A site that mixes strand backbone, hydrophobic side chains and charged groups poses a chemical problem: a binder must replace the water around the polar atoms with suitable partners while fitting closely against the nonpolar ones. Here that site belonged to a bacterial alpha-D-phosphohexomutase C-terminal domain-containing protein, and the design was a 69-residue minibinder.

Target sequence: MVKKGKSGAEEIEAMMTRFRNNPPSELAGSKVATLYDYASLKGHSFTEGEDFSLHMPTTSNVLQYYTEDQTKVSIRPSGTEPKIKFYIEVHVPNIHTVDDLRAAEAQALEKVEKIKASLGI

Starting binder: QKTLKGLDDVFIIVIVDEDGIKPRIYPGKAISEQIIKDIEKSLEAIDNDELGLTPEELIEKYLEEEEEQ

Predicted structure:
């Protein structure tokens, strides 16, 4: 059996390759509208069916999915550990009361679980 | 019922990795400004919890004080 550390790093690399080359069509039931690849500085609009350039000062090993319901998922492997981080950003408008804020937090956490399922994680 | 003024929207950001999750709530204005700058710095700020507030901190910051009547 090969060393355990290599297996973890290979798994993370395979996950990034899958996310880059085979993005999900939906996250939590909302269509993925745009993919941003900061490593190649390229974006793809699924709604327009066209590629575009990202104007960033440097590259990063980061992928982002943006959905029609305005969820953003950023995917970033650790450079030093066999870990991959998902930054799931849920936008909730119309926050006017404390009750609104509490409901938004609960709804966002519920959506995160559905997004994890959509990503296979 | 308690009203929050100046907080029109929020972003709820959840980091998911093998160590667990920790949600943070960000005013929409603060996240928009961060996203414009640099992707690595934006994600690093989230990792270091530099912009996020707990619900209690948001309530304290944005809770409207009504008149004394």
């Amino acid at each position: 059996m090969v060393k355990k550390g290599k297996s973890g790093a290979e798994e993370i690399e395979a996950m990034m390759t899958r996310f880059r080359n085979n993005p999900p069509s939906e996250l939590a039931g909302s269509k993925v509208a745009t993919l941003y690849d900061y490593a190649s500085l390229k974006g793809h609009s699924f709604t327009e069916g066209e590629d575009f350039s990202l104007h960033m000062p440097t590259t990063s090993n980061v992928l982002q999915y943006y959905t029609e319901d305005q969820t953003k998922v950023s995917i970033r492997p650790s450079g030093t550990e066999p870990k991959i981080k998902f930054y799931i950003e849920v936008h909730v408008p119309n926050i006017h009361t404390v009750d609104d804020l509490r409901a938004a937090e609960a709804q966002a956490l519920e959506k995160v679980e559905k997004i994890k399922a959509s990503l296979g994680i | 019922q308690k009203t929050l003024k100046g907080l029109d929207d929020v972003f709820i950001i959840v980091i998911v990795d093998e160590d667990g999750i920790k949600p943070r709530i960000y005013p929409g204005k603060a996240i928009s400004e961060q996203i414009i700058k640099d992707i690595e710095k934006s994600l690093e700020a989230i990792d270091n919890d530099e912009l996020g507030l707990t619900p209690e901190e948001l309530i304290e910051k944005y809770l409207e004080e009504e008149e004394e009547q």

All structures and binding outcomes were computed predictions, and none was measured. Each step was compared with the parent sequence, the best design up to that point.

The L7R+I25P+E40L variant's affinity was estimated to be far lower than the parent's. Binder Leu7 had rested on target Ile95, and Ile25 on target Leu101 and Glu105, while Glu40 had bonded to target Ser60 and Arg76. The variant could not be placed reliably. A charge at a hydrophobic contact, a proline in a strand and a missing salt bridge were all plausible causes.

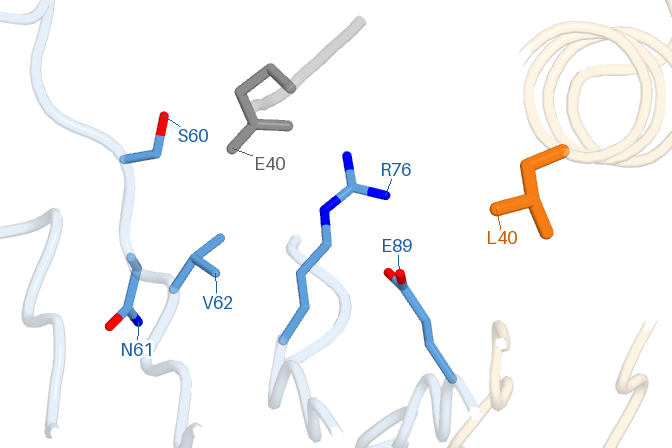
E40L laid onto the earlier pose near target Ser60 and Arg76, with the old side chain gray, the new one orange and target residues blue. Only one of the repeated predictions is pictured each time, with dashes for its possible hydrogen bonds; only those that persist from model to model count as bonds in the text.

In the V10I+I12Y variant, predicted binding was about as strong as in the parent, which was retained. Both strand positions kept their backbone hydrogen bonds to target Val92 and Val90. Binder Ile10 added packing against target Val92 and Leu101, and Tyr12 exchanged target Ala104 for Glu105, without net benefit.

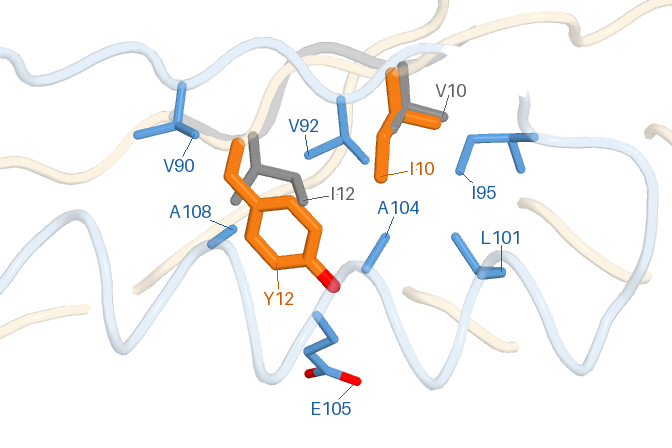
V10I+I12Y beside target Val90, Val92, Leu101 and Glu105.

For D17I+L43Y+I46S, the computed binding outlook was strongly negative. Binder Leu43 had nestled among target Val62, Ser74, Arg76 and Tyr87, with Ile46 against target Tyr87 and Asp17 against target Lys85. No trustworthy complex emerged. Tyrosine may have crowded that niche while serine withdrew packing, but the effects could not be separated.

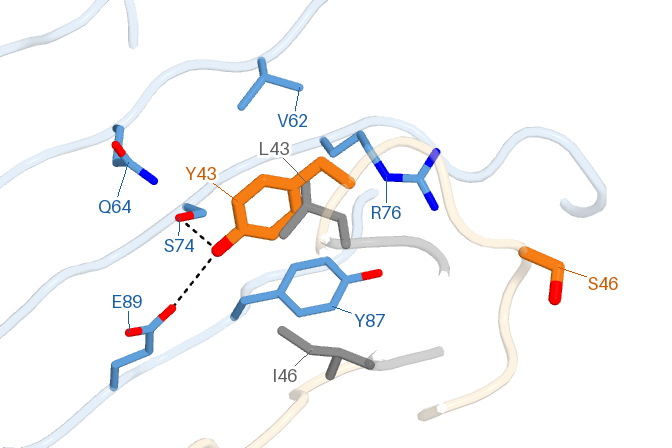
L43Y+I46S near target Val62, Ser74, Arg76 and Tyr87.

The L4G+I59T variant's estimated affinity was lower than the parent's. Binder Leu4 had made a backbone hydrogen bond to target His96 and covered target Thr97, Val98 and Leu101. Glycine only grazed His96, and binder Lys2 lost its hold on target Val98, suggesting a loosened loop. Binder Thr59 also fell short of target Leu101.

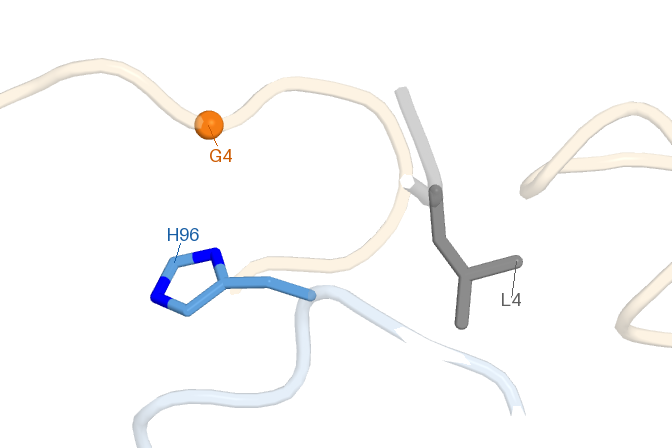
L4G near target His96, with the old binder laid onto the new pose.

With F11Y+D19G, modelled binding was stronger, and this variant became the parent sequence. Binder Tyr11 kept the ring's contact with target His91 and reached target Glu89, while Gly19 gave up only a marginal contact with target Lys83. Binder Pro55 also met target Glu105. Wider packing or a more flexible loop could have helped.

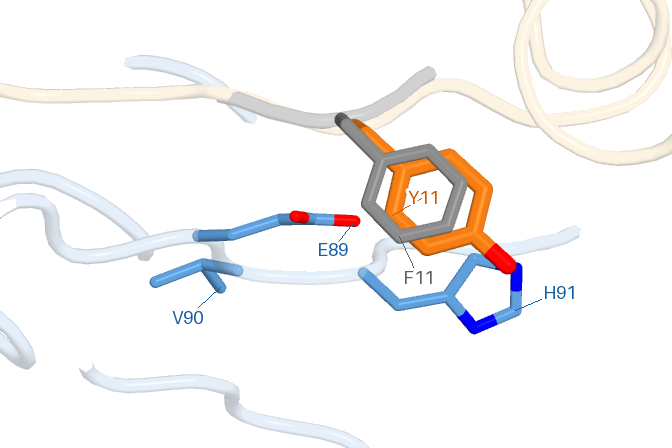
F11Y beside target Glu89, Val90 and His91.

The predicted outlook for V14S+P55L was positive, and both changes were carried forward. Binder Leu55 spread across target Leu101, Arg102 and Glu105, where proline had touched only Glu105. Binder Ser14 kept the backbone bond to target Ile88 but released target Val112, which binder Ile21 now contacted along with target Lys116. Leucine's reach was a plausible contributor, though it was not tested alone.

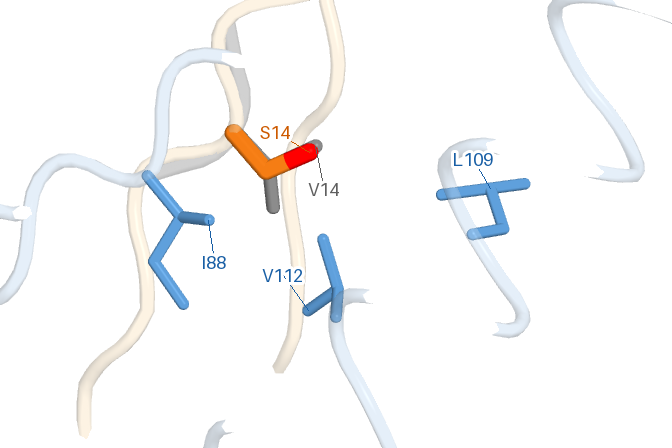
V14S near target Ile88, Leu109 and Val112.

The I39P+L55T variant's affinity was estimated to be close to the parent's, so the parent stayed. Binder Pro39 remained on target Tyr38 and traded target Val62 for Met56. Binder Thr55 left target Arg102 but still touched Leu101 and hydrogen-bonded to Glu105, perhaps compensating for the smaller hydrophobic surface.

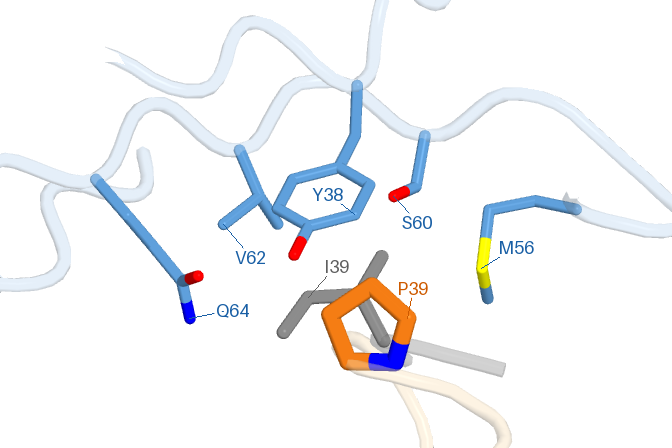
I39P among target Tyr38, Met56 and Val62.

In the Q1E+S14F variant, binding was predicted to be weaker than in the parent. Binder Gln1 had hydrogen-bonded to target Asp99; glutamate bonded to target Thr97 instead and brought like charge near Asp99 and Asp100. Binder Phe14 gained target Ala108, Leu109 and Val112, but binder Pro23 lost Leu109. Repulsion or crowding may have outweighed the new packing.

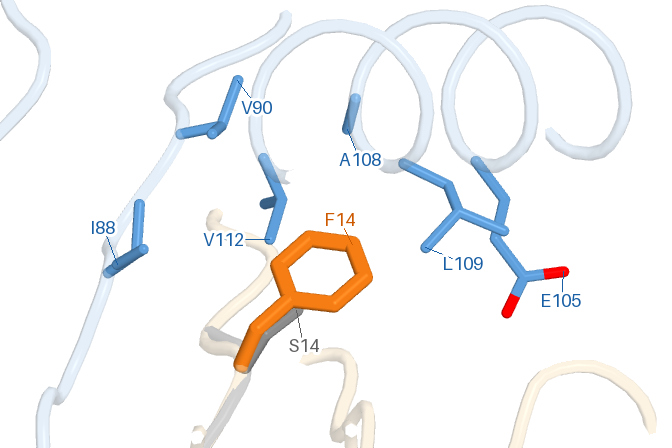
S14F near target Ile88, Ala108, Leu109 and Val112.

For I12Y+D47M, the computed outlook was negative. Binder Asp47 had formed salt bridges with target Arg76 and Lys85 and a hydrogen bond with target Tyr87, whereas methionine merely leaned on Lys85. Binder Tyr12 exchanged target Ala104 for Leu109. Since I12Y had been tolerated alongside V10I, the missing carboxylate was the likelier cause.

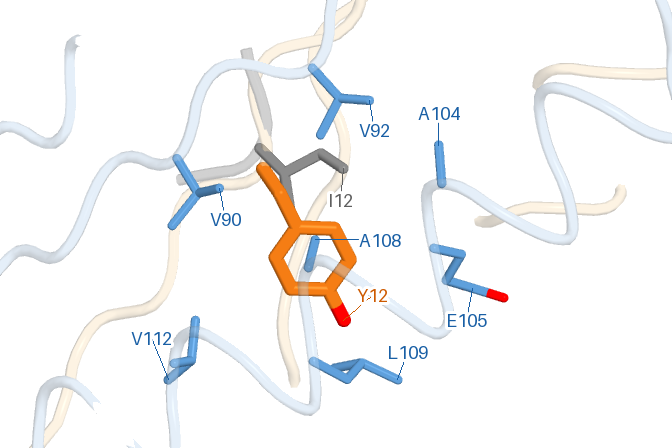
I12Y beside target Ala104, Glu105, Ala108 and Leu109.

The L4A+I21K variant's estimated affinity fell far below the parent's. Binder Ala4 preserved the backbone bond to target His96 but no longer reached target Val98 or Leu101. Binder Lys21 abandoned isoleucine's contacts with target Val112 and Lys116. Thinner loop packing and a positive charge near a target lysine may both have mattered.

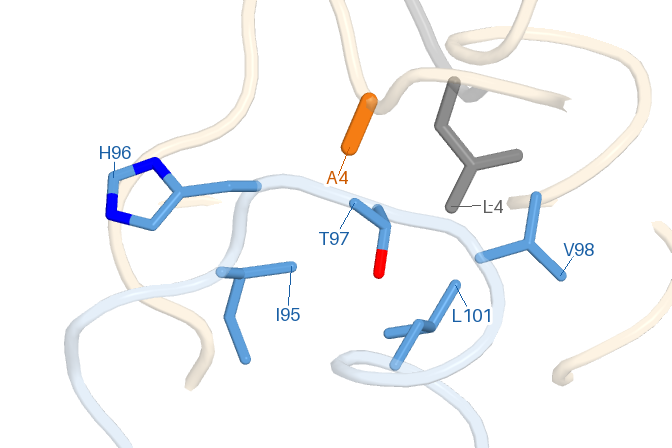
L4A near target Ile95, His96, Val98 and Leu101.

With I13W+D38S, modelled binding was weaker than in the parent. Binder Ile13 had lain against target Glu89, but tryptophan only skimmed Ile88 and Glu89, and binder Ile21 lost its target contacts. Binder Ser38 shed only faint contacts with target Met56 and Thr58, so a poorly accommodated indole seemed the better explanation.

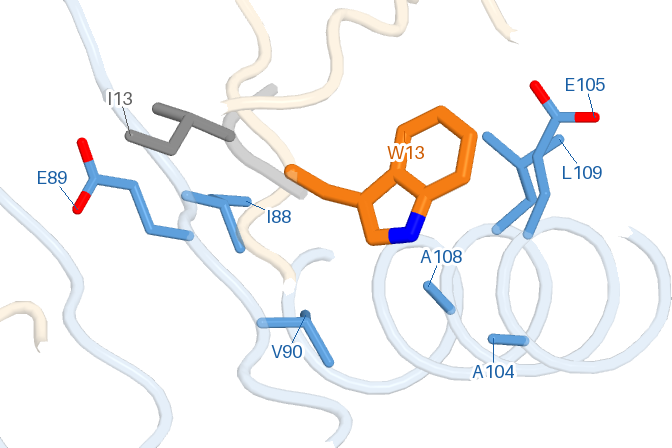
I13W near target Ile88, Glu89 and Val90.

The predicted outlook for Q1K+L4S was negative. Binder Lys1 lost glutamine's contacts with target Thr97 and Asp99, and Ser4 just brushed target Ile95 and His96. As had happened with glycine at position 4, binder Lys2 came away from target Val98, again suggesting that leucine anchored this loop.

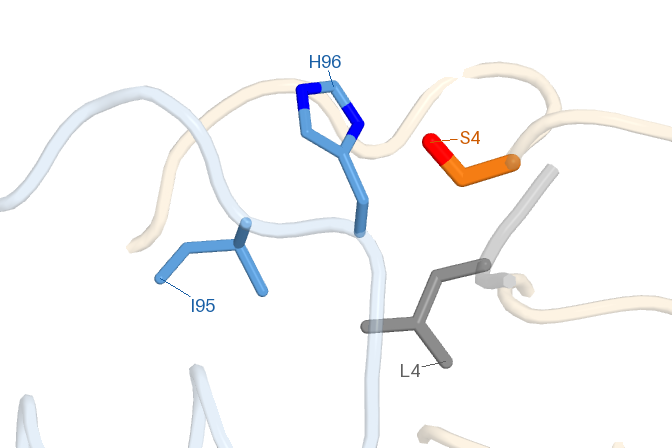
L4S near target Ile95 and His96, with the old binder laid onto the new pose.

The D8Y+D47F variant's affinity was estimated to be much lower than the parent's. Binder Tyr8 gained packing on target Ile95 and Leu101 but lost the backbone bond to target Asn94. Binder Phe47 found no lasting partner, and the salt bridge between binder Glu40 and target Arg76 disappeared too. A nonpolar residue again seemed unable to replace aspartate beside target Arg76 and Lys85.

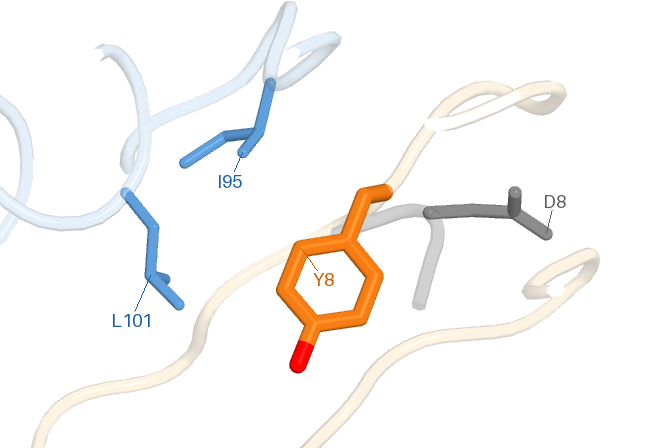
D8Y beside target Ile95 and Leu101.

In the D9I+S14R+L55S variant, predicted binding was far weaker than in the parent. Binder Ile9 lost aspartate's hydrogen bond to target His91, Arg14 lost the backbone bond to target Ile88, and Ser55 replaced leucine's packing with a hydrogen bond to target Glu105. The binder shifted position, consistent with disturbed strand pairing, although no single change could be blamed.

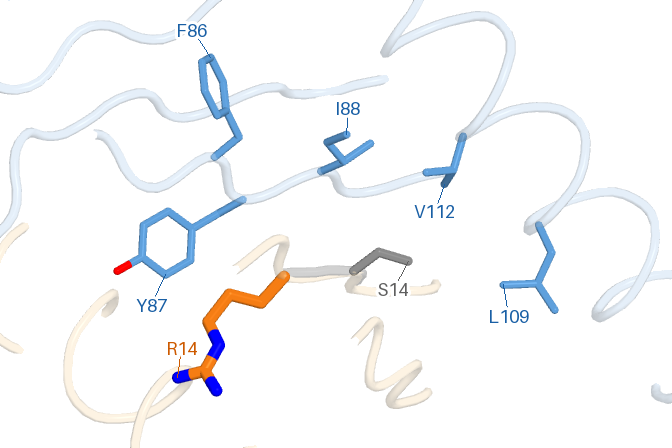
S14R near target Phe86, Tyr87 and Ile88.

For I36K+D38S, the computed outlook was neutral, and neither change was kept. Binder Ile36 and Asp38 had made only glancing contact around target Met56. Afterwards Lys36 had no stable partner and Ser38 remained peripheral, so this binder loop probably had little to lose.

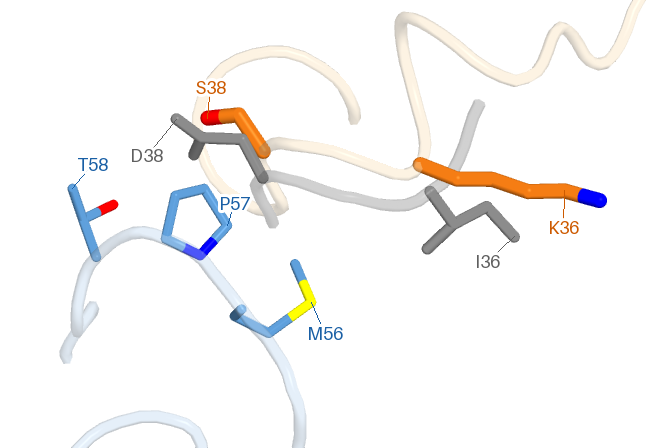
I36K+D38S near target Met56, Pro57 and Thr58.

The D8V+E40I+L55V variant's estimated affinity was below the parent's. Binder Val8 lost the backbone bond to target Asn94, and Ile40 touched target Ser60 and Arg76 without glutamate's salt bridge. Binder Val55 kept leucine's partners, which pointed toward the polar losses, though binder Ile25 also slipped off target Leu101.

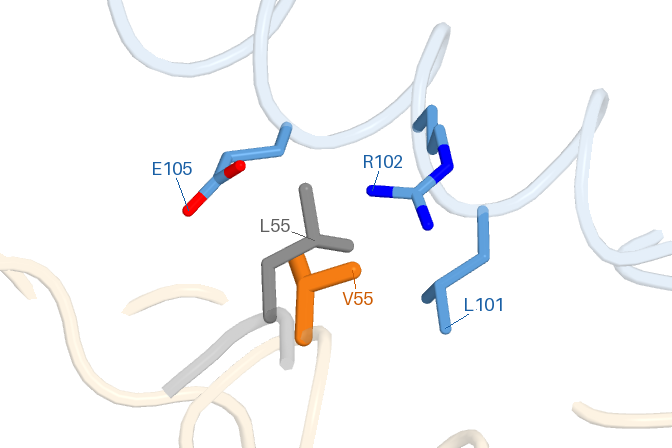
L55V beside target Leu101, Arg102 and Glu105.

With D9E+L63I, modelled binding was about as strong as before, and the parent was retained. Binder Glu9 hydrogen-bonded to target His91 as aspartate had, and Ile63, like leucine, scarcely reached target Val98. Both changes preserved the local chemistry, which probably explained the tie.

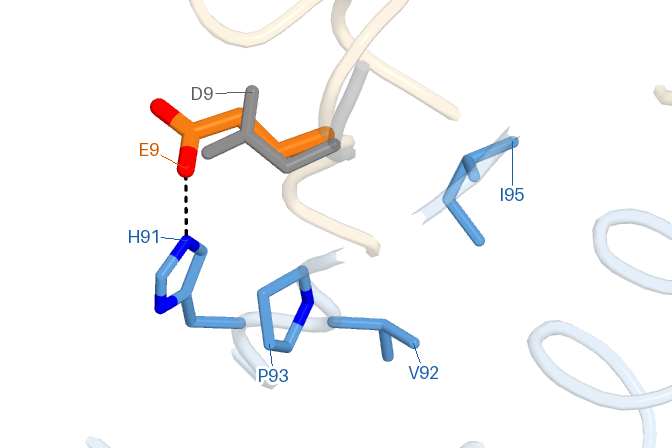
D9E near target His91, Val92 and Pro93.

The predicted outlook for P23V+I39P+I46Y was positive, and this variant became the parent sequence. Binder Tyr46 stayed against target Tyr87 and added a hydrogen bond to target Glu89, which isoleucine's side chain could not offer. Binder Val23, a better strand former than proline, kept target Leu109, while Pro39 kept target Tyr38 but left Val62. The gain came even though binder Ile21 lost its packing. I39P had appeared in a neutral step, making the other two changes likelier contributors, though neither was isolated.

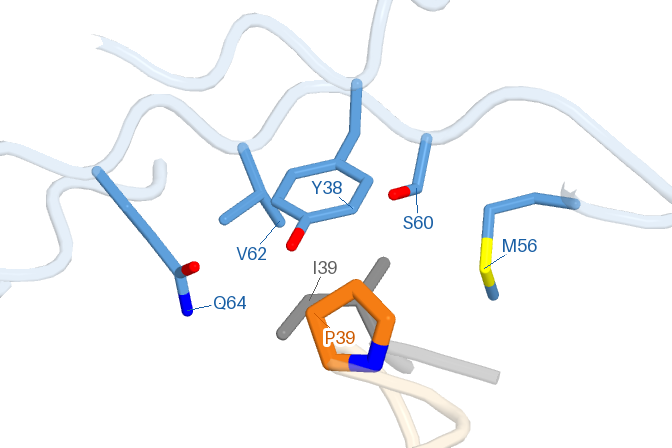
I39P near target Tyr38, Met56 and Val62.

The T3I+D38S variant's affinity was estimated to be near the parent's, and the changes were dropped. Before and after, binder position 3 hardly met target His96 and Thr97, and position 38 hardly met target Met56. Both apparently lay at the fringe of the interface.

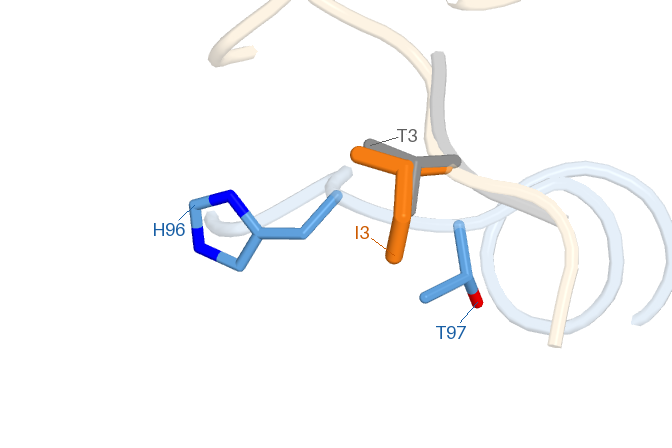
T3I beside target His96 and Thr97.

The best design overall combined F11Y+D19G, V14S+P55L and P23V+I39P+I46Y. It was predicted to bind far better than the starting design, with a confidently modelled interface.

Final binder: QKTLKGLDDVYIISIVDEGGIKVRIYPGKAISEQIIKDPEKSLEAYDNDELGLTLEELIEKYLEEEEEQ

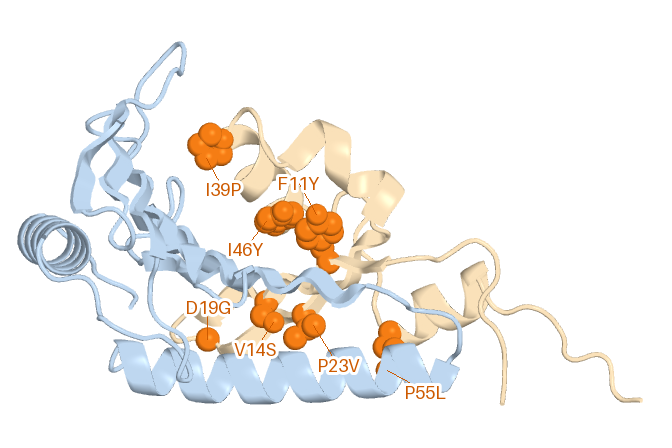
The whole final complex, with the target pale blue, the binder pale orange and side chains that differ from the start as orange spheres.

Taken together, the predictions favored a binder whose residues 8 to 16 paired backbone to backbone with the target from Ile95 back to Phe86. Along that stretch they favored an acid at position 9 and an aromatic ring at 11 beside target His91, isoleucine over tryptophan at 13, and a small residue at 14. Around target Val98 and Leu101, they favored hydrophobic cover from binder Leu4, supported by Leu55, Leu58 and Ile59, although threonine was tolerated at 55 in one step.

Near target Arg76, Lys85 and Tyr87, the favored binder helix offered carboxylates at 40 and 47, leucine at 43, and a tyrosine at 46 that reached target Glu89. Because changes came in groups, these preferences remained inferences. The predictions argued against shrinking binder Leu4, placing bulky side chains at 13 or 14, and replacing the acids at 8, 9, 40 or 47 with hydrophobic residues.